# Designing a minibinder for a DUF551 protein

The target is a DUF551 domain-containing protein from unclassified Caudoviricetes.

Target sequence: MDKWISTSDRLPEPEKEVLAFCRTRGGVDYSCVAIYIAPGTPREESTINWDCDACRYDDERDECFVVPGWYEMLKNWDEYVCVGIEDDVTHWMELPEVPEEGKNGRG

Starting binder: PHPELQAFLRYVEAFARQGGPSDAEKKAFARNIIEFGSTRKSISDDVIEDFLDDILTIIGELAPGDDALFNTARYAIAMTRRLRRQ

All structures and outcomes here are computed predictions about the interface, not measurements.

## Candidate 1

Is it true that K27R/R31E/D53S/L83A would leave binding unaffected?

No, predicted binding drops, so the starting binder remains the reference. On helix 3, binder D53 hydrogen-bonds to the backbone of target R25 and G26, while the shorter serine keeps only the G26 bond. Binder M79 also leaves target V81. Either loss may matter, since R27 still rests on target W77 and positions 31 and 83 make no lasting contact.

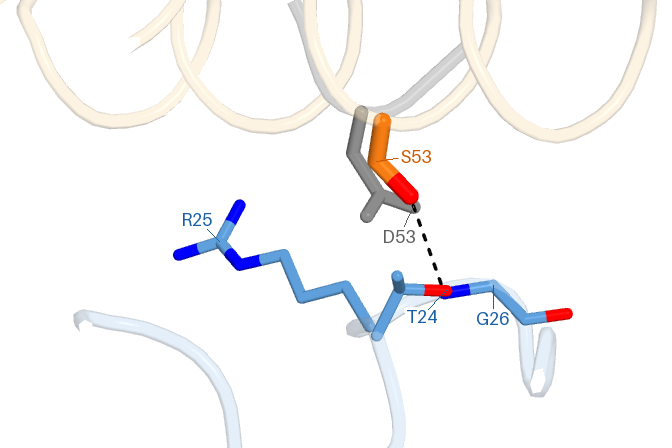
D53S beside target T24, R25 and G26, with the old side chain gray, the new one orange and target residues blue. In every panel, a dashed line is a polar contact in that particular model; the text follows the consensus of the predictions, so the two can differ.

## Candidate 2

Briefly, what does Q6R/R31Q/D67V do to binding?

It improves predicted binding and becomes the reference. Binder positions 6 and 67 have no stable target contact before or after. On helix 2, Q31 grazes target W77, where arginine had no steady partner. So small a change does not clearly explain the gain.

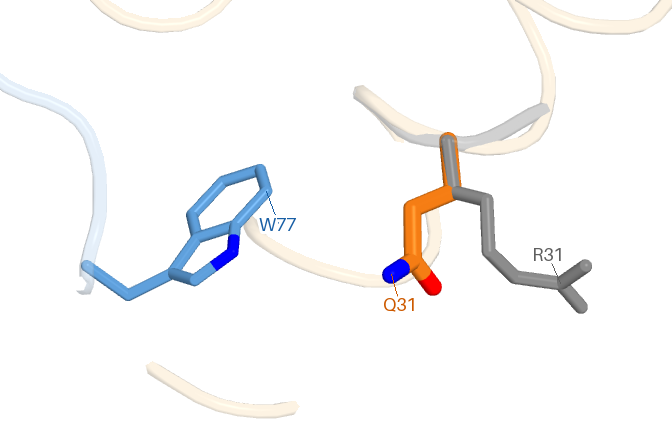
R31Q near target W77.

## Candidate 3

Is P1Q/I55A/M79Q positive, negative or null for affinity?

Strongly negative, by prediction, and it is discarded. On helix 4, binder M79 packs against target V81, which polar glutamine only brushes. Binder R82 loses its hydrogen bond to the target C82 backbone, though Y75 gains one to target E79. Poorer nonpolar packing is a plausible cause, but I55A, which has no target contact, could also loosen the binder's fold.

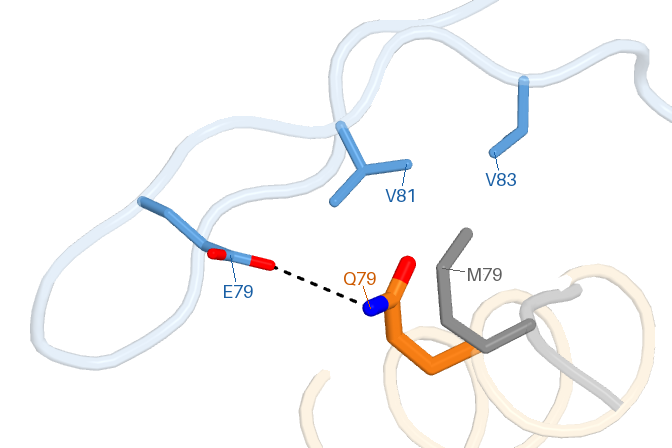
M79Q with target E79, V81 and V83.

## Candidate 4

Does K27R/Y75K/R85I disrupt association with the target?

Yes, modelled association weakens, and the reference stands. Binder Y75, on helix 4, hydrogen-bonds to target N76 and lies against N76, W77 and V81. Lysine lacks that broad ring and packs only on target L74. Binder residues 27 and 30 leave target W77, and R85 and R82 lose their salt bridges to target E86 and D53, so the damage is probably shared.

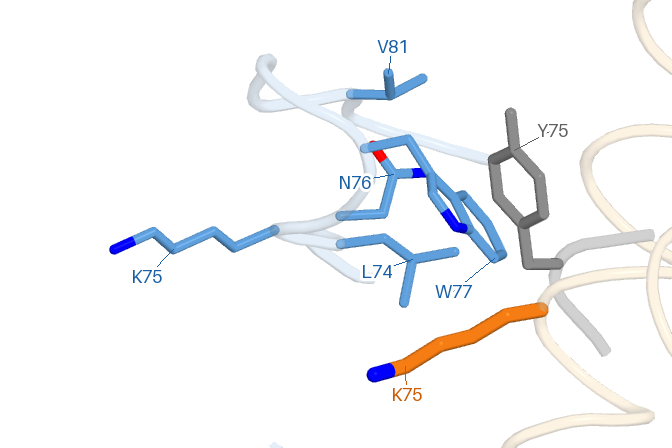
Y75K with target L74, N76, W77 and V81.

## Candidate 5

Does A30L/L56I/Y75H/A78L make the binder less effective?

Yes, it is predicted to be far less effective and is dropped. No reliable bound arrangement emerges. In the reference, binder A30 and A78 sit against target W77 and V83, where leucines may be too bulky. Histidine also offers less surface than Y75, so there are several suspects.

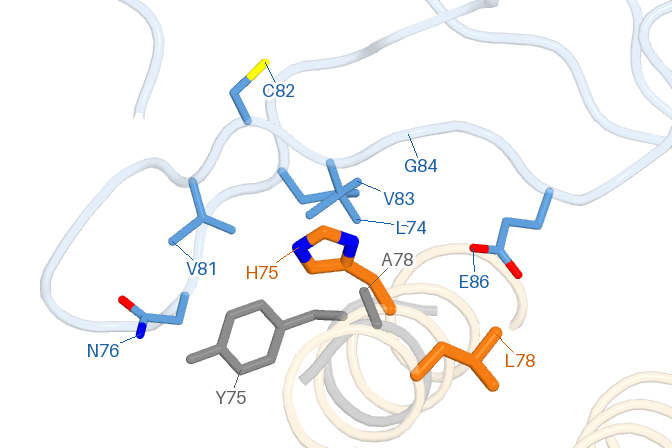
Y75H and A78L laid onto the earlier design's pose, near target L74, N76, V81 and V83.

## Candidate 6

Is it true that P1Q/G60A would leave binding unaffected?

No, computed binding rises, making this the reference. Binder G60, on helix 3, only skims target V28, whereas alanine's methyl group packs against it. Alanine also favors a helix more than glycine does. Position 1 has no steady contact, so G60A is the likelier contributor, though it is not tested alone.

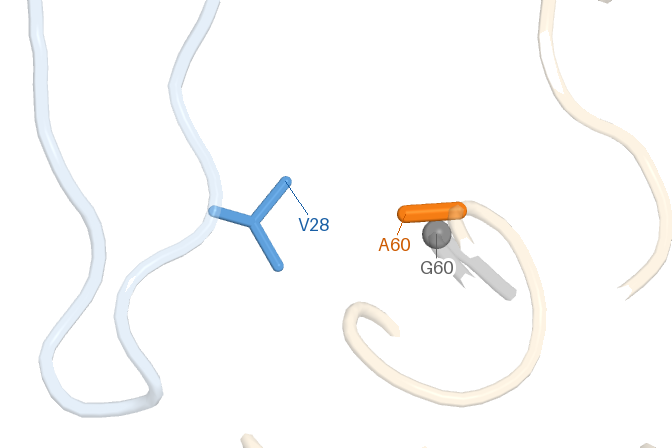
G60A beside target V28.

## Candidate 7

In short, how does K26Q/A30I/F70I/Y75F affect binding?

It severely impairs predicted binding, leaving the reference unchanged. The complex cannot be modelled with confidence. Binder F70 normally covers target V28 and Y30, which branched isoleucine may do poorly. Y75F removes the tyrosine hydroxyl, a possible partner for target N76, and A30I might crowd target W77.

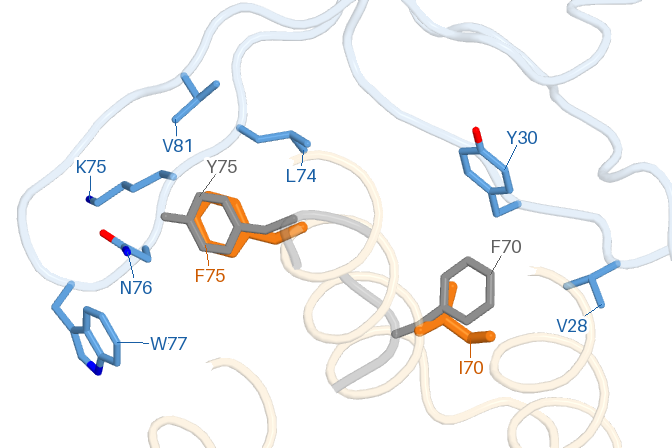
Y75F and F70I with target V28, Y30, N76, W77 and V81.

## Candidate 8

Would E49L/R74T rate as positive, negative or null for affinity?

Very negative in the prediction, so it is set aside. The binder finds no dependable placement. In the reference, binder E49 has only a glancing contact with target R25, but R74 on helix 4 lies along target Y30 and forms a salt bridge with E72. Short, neutral threonine cannot supply that reach or charge, making it the stronger suspect.

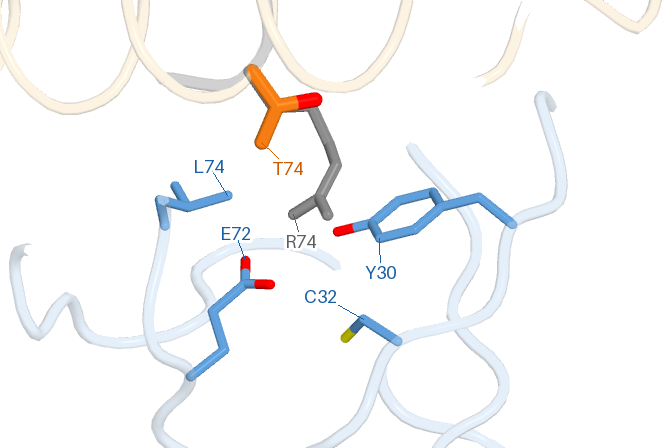
R74T laid onto the earlier design's pose, near target Y30, E72 and L74.

## Candidate 9

Does Y75R/R82N disrupt the binder's association with the target?

Yes, predicted association suffers greatly, and the reference holds. Binder R75 pairs with target E72 and packs on L74, abandoning tyrosine's contacts with N76, W77 and V81. Binder N82 just brushes target V83, without arginine's salt bridge to D53 or hydrogen bond to C82. The new charge pair apparently cannot repay those losses.

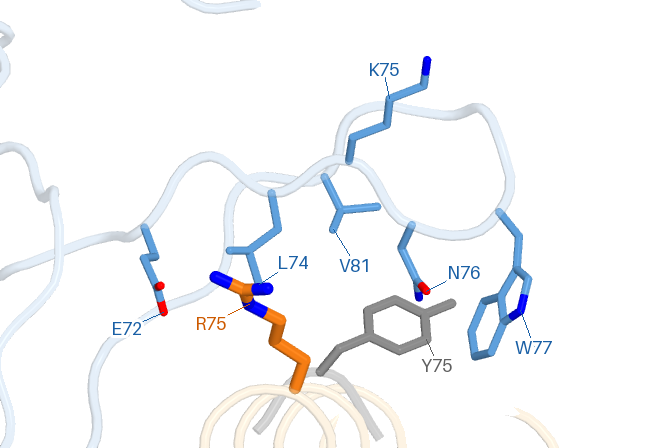
Y75R with target E72, L74, N76, W77 and V81.

## Candidate 10

Does T57I/A78E/M79L render the binder less effective?

Yes, much less by computation, and it is not kept. No convincing complex forms in the model. Binder A78 faces nonpolar target V83, probably a poor place for a larger, charged glutamate. Added branching at binder position 79, beside target V81, or added bulk at 57, near G26 and V28, may also contribute.

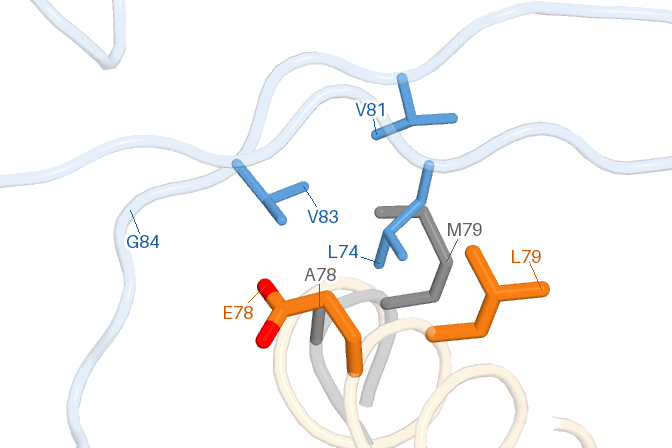
A78E and M79L with target L74, V81 and V83.

## Candidate 11

Is it true that binding would be unaffected by K27L/A78Y/R85Y?

No, predicted binding falls steeply, and the reference stays. Binder L27 retains contact with target W77. Y78 extends from target V83 onto V81, while binder Y75 loses V81, suggesting that the new ring displaces its neighbor. R85Y also removes the salt bridge to target E86.

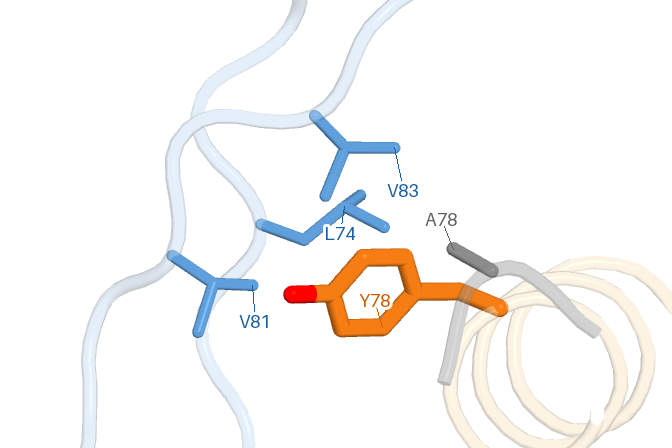
A78Y with target L74, V81 and V83.

## Candidate 12

Briefly, what happens to binding with D53F/F70I/R74K/R85Y?

Modelled binding is badly impaired, and the candidate is discarded. Its placement is too uncertain to read contacts. The substitutions remove binder D53's polar group beside target G26, F70's ring over target V28 and Y30, and R85's charge opposite target E86. R74K keeps a positive charge, and its own effect cannot be separated here.

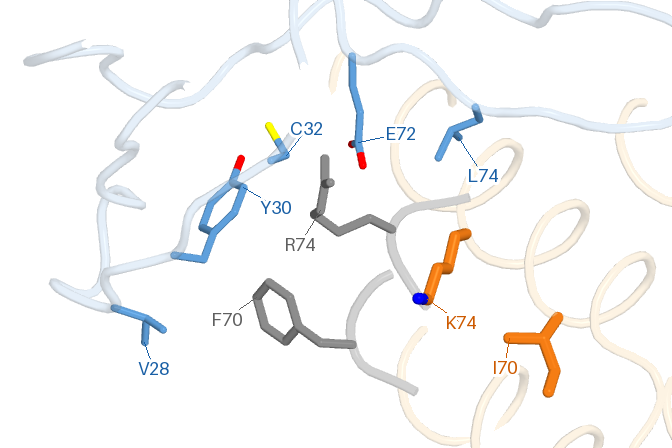
R74K and F70I with target V28, Y30, E72 and L74.

## Candidate 13

For affinity, is K26R/D46K/M79F positive, negative or null?

Negative, as predicted, so the reference remains. Binder position 26 still grazes target W77, and 46 still has no stable partner. F79 only skims target E79 and V81, where methionine packed on V81, and binder Y75 loses V81 too. A rigid ring may fit this spot less well than a flexible chain.

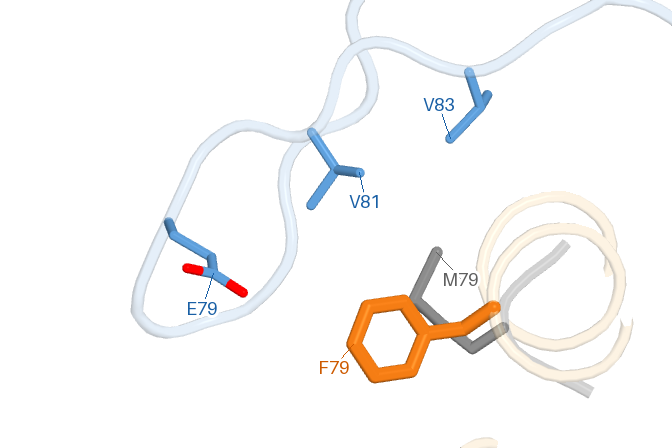
M79F with target E79, V81 and V83.

## Candidate 14

Does K27R/F70T/N71H/R81Y disrupt association?

Yes, severely in the prediction, and it is dropped. No trustworthy binding mode appears. Threonine offers much less nonpolar surface than binder F70 did to target V28 and Y30. Tyrosine cannot replace binder R81's salt bridge to target E86. Both ends of helix 4's contact surface may therefore loosen together.

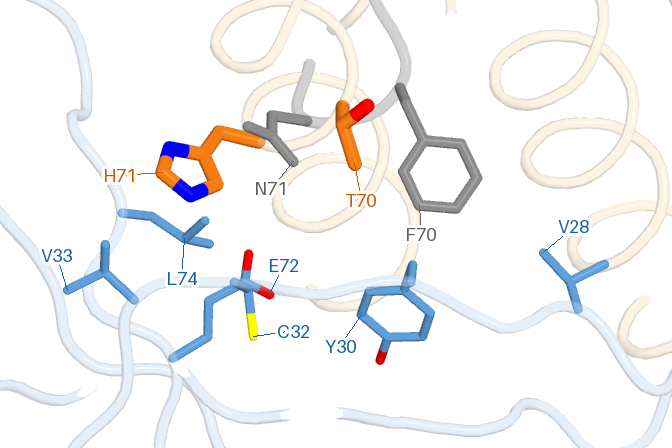
N71H and F70T with target V28, Y30, E72 and L74.

## Candidate 15

Does K27L/L56R/Y75Q/R82Q leave the binder less effective?

Yes, it is expected to be far less effective, and the reference stands. Binder R56 gains packing on target T24 and a salt bridge to D87. However, Q75 contacts target L74 and W77 without holding N76 or V81, and Q82 loses the salt bridge to target D53. Binder residues 27 and 30 leave target W77, although M79 reaches it. The losses seem to outweigh the gains.

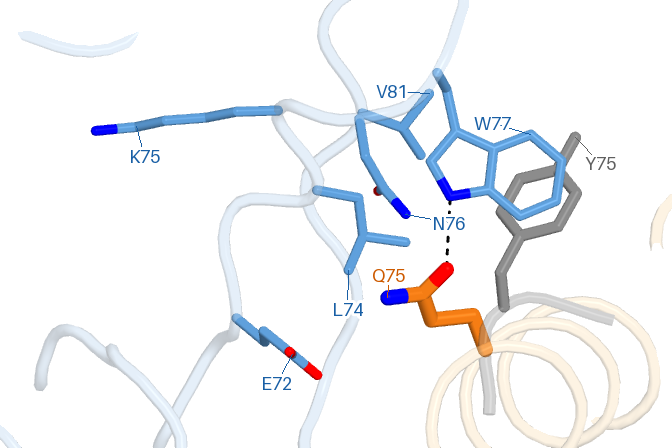
Y75Q with target L74, N76, W77 and V81.

## Candidate 16

Is it true that K27L/D53Q/T57L/F70H would make no difference to binding?

No, computed binding drops sharply, and the candidate is not retained. The model cannot settle on a complex. Binder D53 and T57 lie near the target's R25–G26 loop, where longer side chains may crowd the backbone. Histidine is also smaller and more polar than F70, a likely disadvantage against target V28 and Y30.

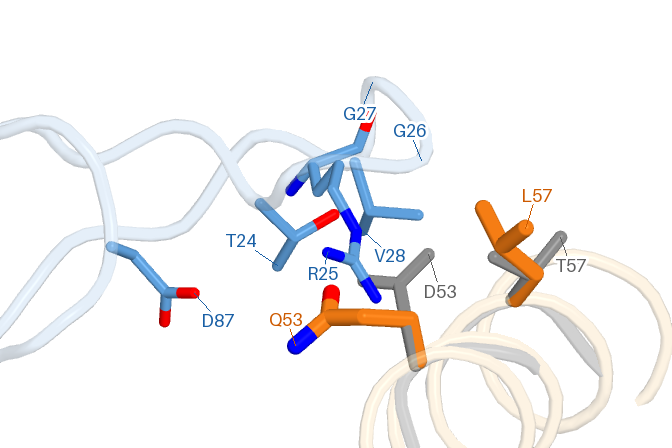
D53Q and T57L laid onto the earlier design's pose, near target R25, G26, V28 and D87.

## Candidate 17

In brief, what does D45E/V47L/I58L/R74K do to binding?

It improves predicted binding and becomes the reference. Binder K74 keeps arginine's packing on target Y30 and salt bridge to E72, and adds contact with target L74, as does binder N71. The other substitutions make no lasting target contact but could stabilize helix 3, so lysine cannot take sole credit. Its presence in candidate 12 suggests that the accompanying substitutions caused that decline.

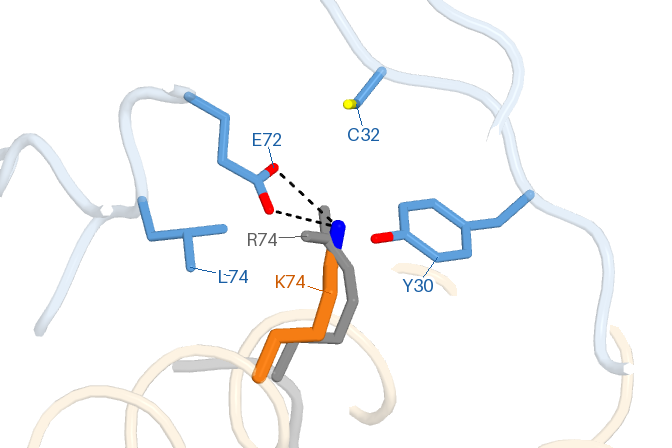
R74K with target Y30, E72 and L74.

## Candidate 18

Does K27V/T57A/R82L rate as positive, negative or null for affinity?

Strongly negative, by prediction, so the reference is kept. Binder V27 still packs on target W77, now joined by Q31, and A57 still grazes target V28. L82 touches target D53 but cannot form arginine's salt bridges to D51 and D53. Leaving this acidic pair without its positive partner is the likeliest cause.

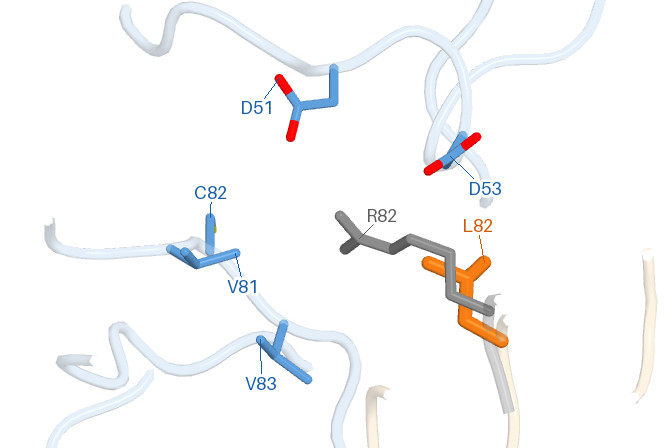
R82L with target D51, D53 and V83.

## The resulting design

Candidate 17 is the best overall, with a confidently modelled interface and far better predicted binding than the start. It carries P1Q/Q6R/R31Q/D45E/V47L/I58L/G60A/D67V/R74K.

Final binder: QHPELRAFLRYVEAFARQGGPSDAEKKAFAQNIIEFGSTRKSISEDLIEDFLDDILTLIAELAPGDVALFNTAKYAIAMTRRLRRQ

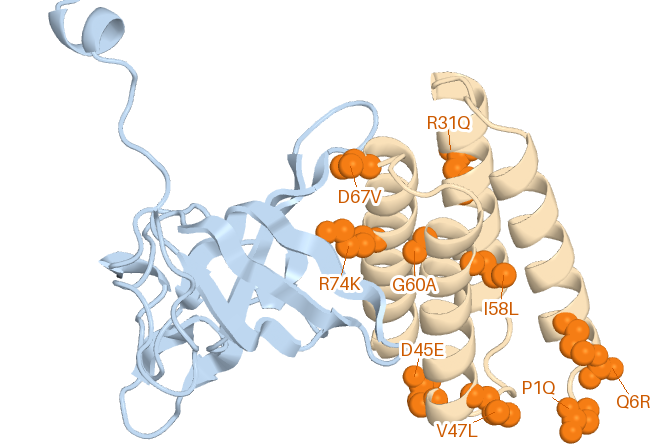
The final complex, with the target pale blue, the binder pale orange and side chains that differ from the start as orange spheres.

## What this target wants

The predictions favor an interface carried mainly by binder helix 4. Aromatic F70 covers target V28 and Y30, while Y75 spans target L74, N76, W77 and V81 and hydrogen-bonds to N76. Long, positive side chains meet the target's acids: binder K74 pairs with E72, R82 with D51 and D53, and R81 and R85 with E86.

Small alanines are favored at binder positions 30, 60 and 78, against target W77, V28 and V83. Binder K27 also rests on target W77, and helix 3 holds the target's R25–G26 loop through D50's salt bridge and D53's backbone hydrogen bonds. Methionine fares best at binder position 79, although it has no firm contact in the final model.

The predictions disfavor replacing either aromatic anchor, neutralizing the positive residues on helix 4, or enlarging A30 and A78, even when a new contact appears. Because every candidate combines substitutions, these preferences remain inferences.